Editing a minibinder against bacterial Xaa-Pro dipeptidase

The target was a bacterial Xaa-Pro dipeptidase: MLLNRKRLNSIMKQNGLPVLISAKPENAIYLTSYHTMGSRTIKERLTYVIYFGNEGVEPIVICPSVDVRHMRELSWIPENNIMPFTEFKTGNDHGLITDKFGFIADQIRASGFDAGKIGIETSFLSEGLLDSFRQVLPKAEFVDCNKIIKSARAVKTPEEIVRLKEACRITEEGCKVLIEYAKKGALEDEASAHAKAVSMLNGAETIGFCAVGSSYRSAFVHNNPRHEPIREGTVFRFDYGALYEGYWGDLARTFVISRYSQEQRKYHDAIRAAQEAGLSSVKPGVTANDVYMAAVTAGRKYDPDLRREHVGHGLGLEVHEEPILRLGSDQVIESGMVMCVEVGKYIPDIGGFQIEDTILVTDTGIEIFDTLPKDILI

The starting binder was: MLDKNALEDIVYFLEIAKNNDYDDYDGFDDITDEEMIQDVIKYGVKKGFDKDELEELIKMSIEELKEKIK

The two are predicted to dock like this:
């Protein structure tokens, strides 16, 4: 089960929220443990989950009829609580829901929660979908629940950790290929194609991002690989992530091939020192601000002007999750969080410098998922 | 004046909250400009800044903020 049920129920109780309706694909996957690329990408056929903050009440899923047998195979939710709906105009529809909003409203009225706070993903749902819910639940006070679900997702379950470790391993295999081809002076897009192939052969569902750049192109944060050679003496940077069973890998490294300038070394030393200090500061009970300050303070010994929007983020069903490791944040780091610790600096005309590891927060410190080298030379 | 690094950090994050025009901004999807500003205030107070001074900085344009750190 992907869901941290005890944690989600506790957060809902703390917010006075007895029920929520989720339709955001990543949250529906989290609540049901049902993941397909179709469920993540096809926006006109959402799965709806009625989730109650009381452990004595099981969730109700309203899913597209085409998905019901597959969801019953993969989900932890009782089969009788997985309800198929149809929007198609042909075929035999016996036993299918034809009014999904009316059905959802009836379930909430039967639970006695139709006249109070109802969580809904107002930051995700279209105004048309929100209006549909307002029409069938006119007494409800709808409040945004996306942050509530993301807070629960921040502390990973054992099944989530297994998927995240495998996503990181698959991502790391692609990164090793990027390094190998860069040392040969390959083209950016050639190296990237080989990396993607290796990750896909190792079990990736897709490659979500592949920012690869050499020379000045390394300073474009999200540079698409170009048909340009990776040259000796220039900065080579990648930020690379594969998707595995709904979960992201996210790793970054920066190198210079064969030889480097004093200026390249200075910036690489700065971001490496910052990123390693950030890693060393992470343990249960510290704040996001503490990690941020540890990182930038260490990096400023080499680059006094080093500043970052953040020095890391949570990782899971989405690439950016809680916690965000930023200045002034009182968010407490907890055991079971999976996050990226990253420091970057992107300097036009010199290059882009970034180092990123994926970690699990343990009871006493961290477990680093990857073993990629951090030395400037390759 | 107070810690130069602290002032420059405050200005940097206020510019993010006002414009979102930085190349390395990853998009804090769940963090509002107001939440970011409140975190900057907490940081500034911990660094010894006067709350009235912080409120003045918050009201400044990006150009005025850059002048403060020259």
């Amino acid at each position: 089960m992907l869901l941290n049920r005890k944690r989600l129920n506790s957060i809902m109780k703390q917010n006075g929220l007895p029920v929520l309706i989720s339709a955001k694909p990543e949250n529906a996957i989290y609540l049901t443990s049902y993941h397909t690329m179709g469920s993540r990408t096809i926006k006109e056929r959402l799965t709806y989950v009625i989730y109650f903050g009381n452990e004595g009440v099981e969730p109700i899923v309203i899913c597209p009829s085409v998905d019901v047998r597959h969801m019953r195979e993969l989900s932890w939710i009782p089969e009788n609580n997985i309800m198929p709906f149809t929007e198609f105009k042909t075929g035999n529809d016996h036993g299918l829901i034809t009014d999904k909003f009316g059905f959802i409203a009836d379930q909430i009225r039967a639970s006695g929660f139709d006249a109070g706070k109802i969580g809904i993903e107002t930051s995700f749902l279209s105004e048309g979908l929100l209006d549909s819910f307002r029409q069938v639940l006119p007494k409800a006070e709808f409040v945004d629940c996306n942050k509530i679900i993301k807070s629960a997702r921040a502390v990973k379950t054992p099944e989530e950790i297994v998927r995240l470790k495998e996503a990181c391993r698959i991502t790391e295999e692609g990164c090793k290929v990027l390094i190998e081809y860069a040392k040969k002076g390959a083209l950016e897009d050639e190296a990237s194609a080989h990396a993607k192939a290796v990750s896909m052969l190792n079990g990736a569902e897709t490659i979500g991002f592949c920012a690869v750049g050499s020379s000045y192109r390394s300073a474009f944060v999200h540079n698409n690989p170009r048909h340009e050679p990776i040259r000796e003496g220039t900065v080579f940077r990648f930020d690379y992530g594969a998707l595995y069973e709904g979960y992201w890998g996210d790793l970054a490294r920066t190198f210079v091939i064969s030889r480097y300038s004093q200026e390249q070394r200075k910036y690489h030393d700065a971001i490496r020192a910052a990123q390693e200090a950030g890693l060393s500061s992470v343990k249960p009970g510290v704040t996001a601000n503490d990690v941020y300050m540890a990182a930038v303070t260490a990096g400023r010994k080499y680059d006094p002007d080093l500043r970052r929007e953040h020095v890391g983020h949570g990782l899971g069903l989405e690439v950016h999750e809680e916690p965000i490791l930023r200045l002034g944040s009182d968010q407490v780091i907890e055991s079971g969080m999976v996050m990226c610790v990253e420091v970057g600096k992107y300097i036009p005309d010199i290059g882009g410098f970034q180092i990123e590891d994926t970690i699990l927060v343990t009871d006493t410190g961290i477990e680093i998922f990857d073993t990629l080298p951090k030395d400037i030379l390759i | 004046m107070l810690d130069k690094n602290a002032l420059e950090d405050i200005v940097y994050f206020l510019e993010i909250a006002k414009n979102n025009d930085y190349d390395d901004y990853d998009g804090f999807d769940d963090i509002t400009d107001e939440e970011m500003i409140q975190d900057v205030i907490k940081y500034g107070v911990k660094k010894g800044f006067d709350k009235d001074e912080l409120e003045e900085l918050i009201k400044m344009s990006i150009e005025e903020l850059k002048e403060k750190i020259k």

All structures and binding effects here were computed, and none was tested experimentally.

Changing phenylalanine 13 to glutamine and methionine 36 to isoleucine in the binder was expected to raise affinity. In the first helix, Phe13 had rested against the target's Tyr292, Glu309 and Leu327. Gln13 kept the Leu327 contact and hydrogen-bonded to the target's Arg308 backbone, suggesting that a polar group suited this spot. Ile36, in the second helix, only grazed the target's Arg326, but the edits' effects could not be separated. This variant became the parent, the design on which further edits were made.

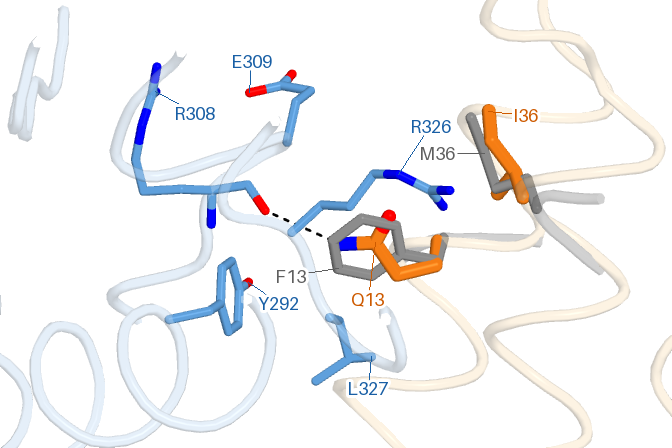
Phenylalanine 13 to glutamine and methionine 36 to isoleucine, with old side chains gray, new ones orange, and target residues including Arg308, Arg326 and Leu327 blue. Dashes in these pictures mark polar contacts in a single prediction; the text goes by what most predictions agree on, which may be fewer bonds.

With tyrosine 12 to leucine, glycine 27 to valine and aspartate 29 to lysine, the predicted grip tightened. Leu12 kept the tyrosine's packing against the target's Arg307, Arg308 and Glu309, without its hydrogen bond. In the binder's loop, Val27 nestled against the target's His310, His313, His320 and Ile324, plausibly filling space that glycine had left empty. Lys29 gave up salt bridges to the target's Lys24 and Lys150 but hydrogen-bonded to its His320 backbone. All three edits were carried forward.

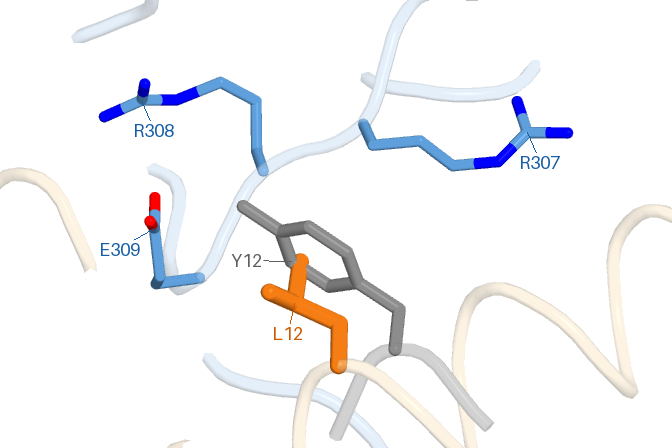
Tyrosine 12 to leucine, beside the target's Arg307, Arg308 and Glu309.

What threonine 32 to serine and aspartate 52 to glutamate did to modelled binding was essentially nothing. Neither position, in the loop and third helix respectively, held a lasting target contact before or after, which probably explained why these conservative edits were tolerated. The parent stayed unchanged.

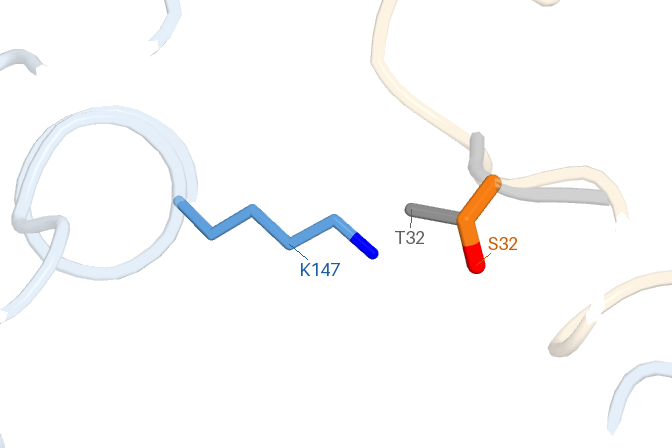
Threonine 32 to serine, shown with the target's Lys147.

When phenylalanine 28 was changed to threonine and lysine 42 to asparagine, predicted recognition deteriorated sharply. The loop's Phe28 had lain against the target's Glu309, His310 and Arg326, and the small threonine maintained none of this. In the second helix, neutral Asn42 lost the salt bridge to the target's Asp330. Either loss could have mattered, and the parent was retained.

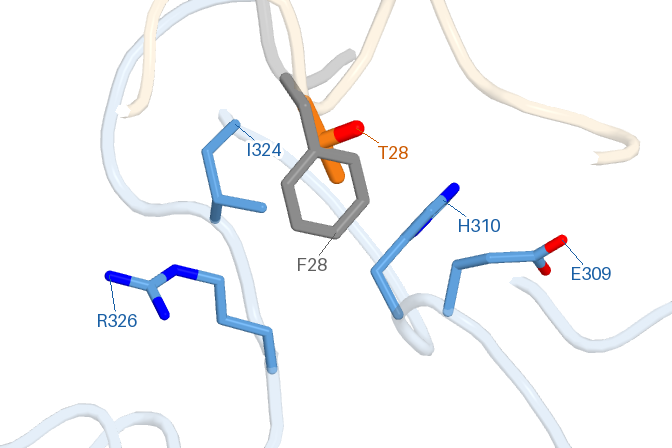
Phenylalanine 28 to threonine, with the target's Glu309, His310, Ile324 and Arg326.

Valine 27 to isoleucine, phenylalanine 28 to valine and tyrosine 43 to glutamine were together expected to lower affinity greatly. Ile27 lost touch with the target's Ile324, and Val28 with its His310. Gln43 exchanged packing against the target's Met293 and Leu327 for hydrogen bonds to Asn289 and nearby backbone. The binder shifted, and its Asn5 and Glu8 lost contacts with the target's Arg307. The new polar bonds apparently could not make up for these losses, and the edits were dropped.

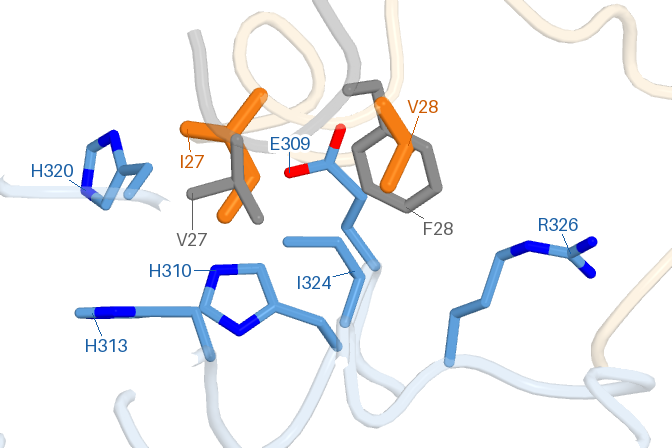
Valine 27 to isoleucine and phenylalanine 28 to valine, with target residues including His310, His320, Ile324 and Arg326.

The modelled grip loosened severely with isoleucine 16 to histidine and isoleucine 31 to lysine. In the parent, Ile16 had touched the target's Glu309, and Ile31 its Ile324 and Arg326. The variant could not be placed reliably, so its contacts were unknown. Putting a positive charge where a hydrophobic side chain had met an arginine was one possible cause. The parent stood.

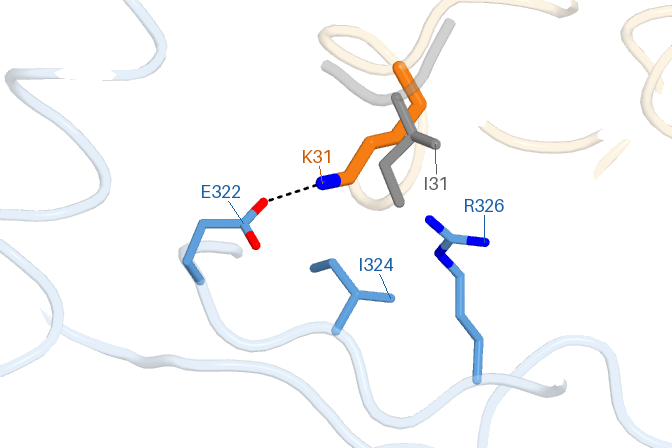
Isoleucine 31 to lysine, with the target's Glu322, Ile324 and Arg326.

The effect of glutamate 8 to glutamine, aspartate 23 to glutamate and isoleucine 36 to glutamate was to reduce predicted binding greatly. No trustworthy bound arrangement emerged. Glu8 had formed a salt bridge with the target's Arg307, which neutral glutamine could not reproduce, while Asp23 and Ile36 had only brushed the target. The cause remained uncertain, and none of the edits was kept.

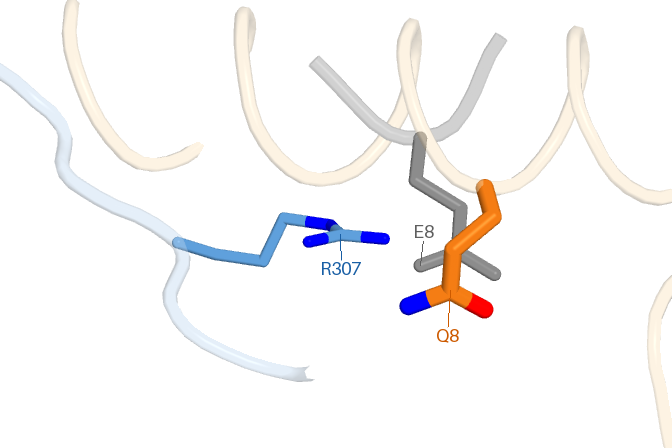
Glutamate 8 to glutamine near the target's Arg307, with the variant overlaid on the parent's pose.

Once valine 27 was changed to asparagine and aspartate 39 to lysine, computed recognition deteriorated steeply. This variant also lacked a dependable placement. The second helix's Asp39 had paired with the target's Arg326, so lysine may have turned attraction into repulsion. Asparagine, meanwhile, put a polar amide where valine had fitted against the target's histidines. The parent was kept.

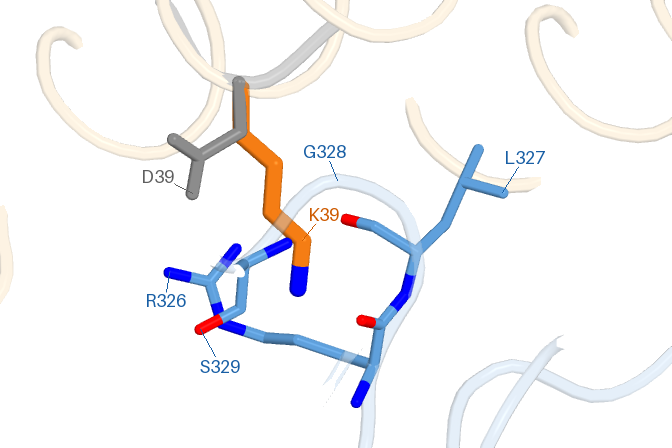
Aspartate 39 to lysine near the target's Arg326 and Gly328, with the variant overlaid on the parent's pose.

Leucine 12 to glutamine, tyrosine 22 to leucine and aspartate 24 to alanine were expected to lower affinity substantially. Gln12 gained a hydrogen bond to the target's Glu309 backbone but stopped leaning on its Arg307. The loop edits removed only faint contacts, making the loss of leucine's packing a reasonable, though unproven, explanation. The variant was set aside.

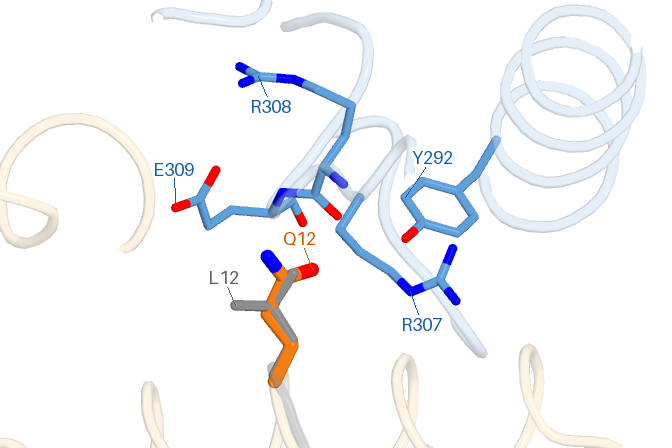
Leucine 12 to glutamine, with the target's Tyr292, Arg307, Arg308 and Glu309.

With aspartate 23 to proline and valine 27 to isoleucine, the predicted grip loosened. Ile27 reached the same target residues as valine, Pro23 lost a glancing contact with the target's His222, and the binder's Lys29 lost its hydrogen bond to the target's His320. Extra bulk or proline's rigidity may have disturbed the loop, though the contacts did not settle this. The parent remained.

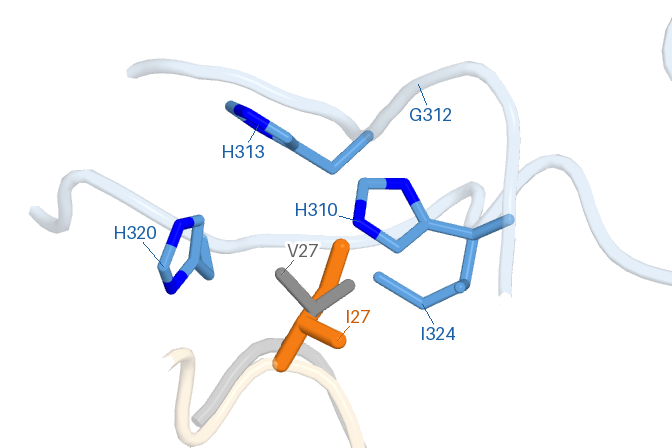
Valine 27 to isoleucine, with the target's His310, His313, His320 and Ile324.

What aspartate 21 to serine and leucine 57 to methionine did to modelled binding was improve it. Asp21 had made no stable contact, whereas Ser21 hydrogen-bonded to the target's Glu309, as did the backbone of the binder's Tyr22. A neutral hydroxyl presumably approached that carboxylate more easily than another acid could. The binder's Lys29 also gained a salt bridge to the target's Glu318. Position 57, in the third helix, stayed out of steady contact, although an indirect contribution was possible. This variant became the parent.

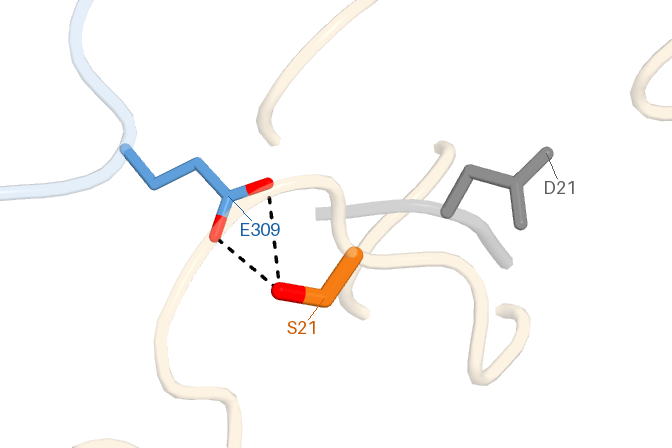
Aspartate 21 to serine, beside the target's Glu309.

After lysine 29 to glutamate, aspartate 30 to threonine and lysine 42 to leucine, predicted recognition deteriorated markedly. The old side chains had formed salt bridges with the target's Glu318, Lys150 and Asp330, respectively. All were lost, and among the new residues only Thr30 held a contact, against the target's His320. The missing charge pairs were a likely cause, and the edits were discarded.

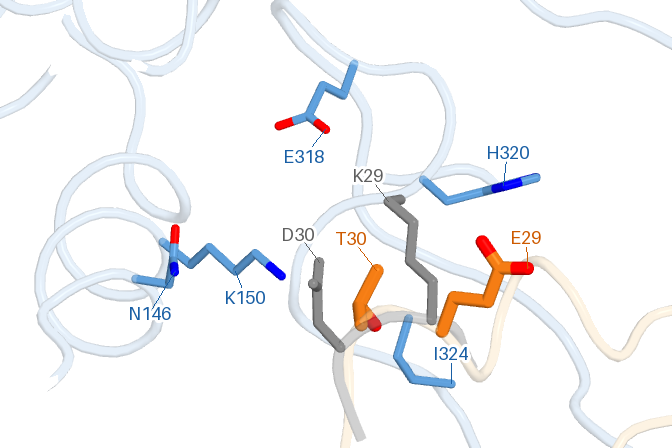
Aspartate 30 to threonine and lysine 29 to glutamate, with target residues including Lys150, Glu318 and His320.

Leucine 12 to aspartate and aspartate 39 to glycine were expected to lower affinity greatly. Asp12 made a salt bridge to the target's Arg307 but surrendered leucine's packing. Gly39 lost the bridge to the target's Arg326, and glycine also tends to weaken helices. The new charge pair seemed poor compensation, and the parent was retained.

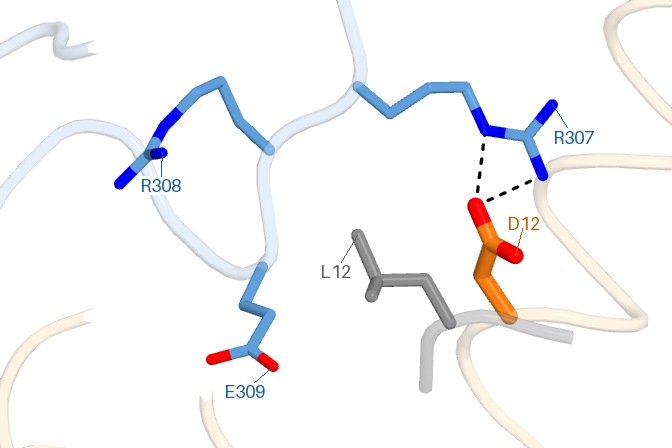
Leucine 12 to aspartate, beside the target's Arg307, Arg308 and Glu309.

The computed grip loosened with glutamine 13 to phenylalanine and valine 27 to glycine, both returns to starting residues. Phe13 spread across the target's Tyr292, Glu309, Arg326 and Leu327 but lacked glutamine's hydrogen bond to the target backbone. Gly27 merely skimmed the target's Lys150 and His320. The added aromatic contact apparently did not offset the lost bond and valine packing, and neither edit was kept.

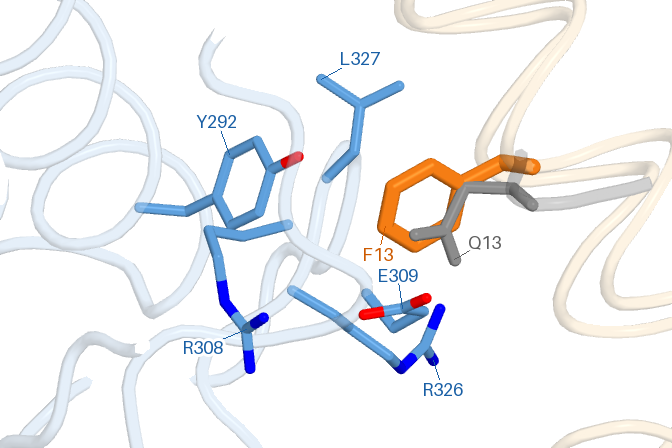
Glutamine 13 to phenylalanine, with target residues including Tyr292, Glu309, Arg326 and Leu327.

The best design, predicted to bind far better than the start, was: MLDKNALEDIVLQLEIAKNNSYDDYDVFKDITDEEIIQDVIKYGVKKGFDKDELEEMIKMSIEELKEKIK

It carried Leu12, Gln13, Ser21, Val27, Lys29, Ile36 and Met57 as its new residues, and its interface was modelled with confidence.

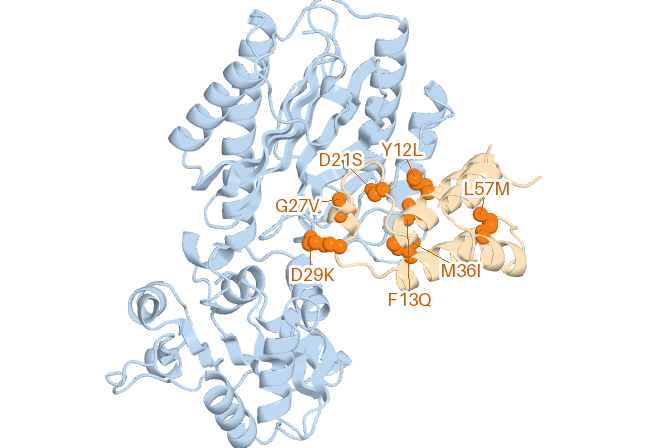
The whole final complex, with the target pale blue, the binder pale orange and side chains that differ from the start as orange spheres.

The predictions favored a binder with nonpolar packing surrounded by matched polar groups, although grouped edits left each position's role an inference. The packing came from leucine at 12 against the target's Arg307 to Glu309, valine at 27 against its histidine cluster, phenylalanine at 28 and isoleucine at 31 beside its Arg326, and the binder's Ile16 and Tyr43. Neutral hydrogen-bond donors, glutamine at 13 and serine at 21, suited the target's Glu309. The binder's acidic Glu8, Asp30 and Asp39 matched the target's Arg307, Lys150 and Arg326, while lysines at 29 and 42 matched its Glu318 and Asp330. The predictions disfavored variants that removed or reversed those charges, made positions 12, 16 or 31 polar, gave up the rings at 28 or 43, or replaced Val27 with something smaller, larger or more polar.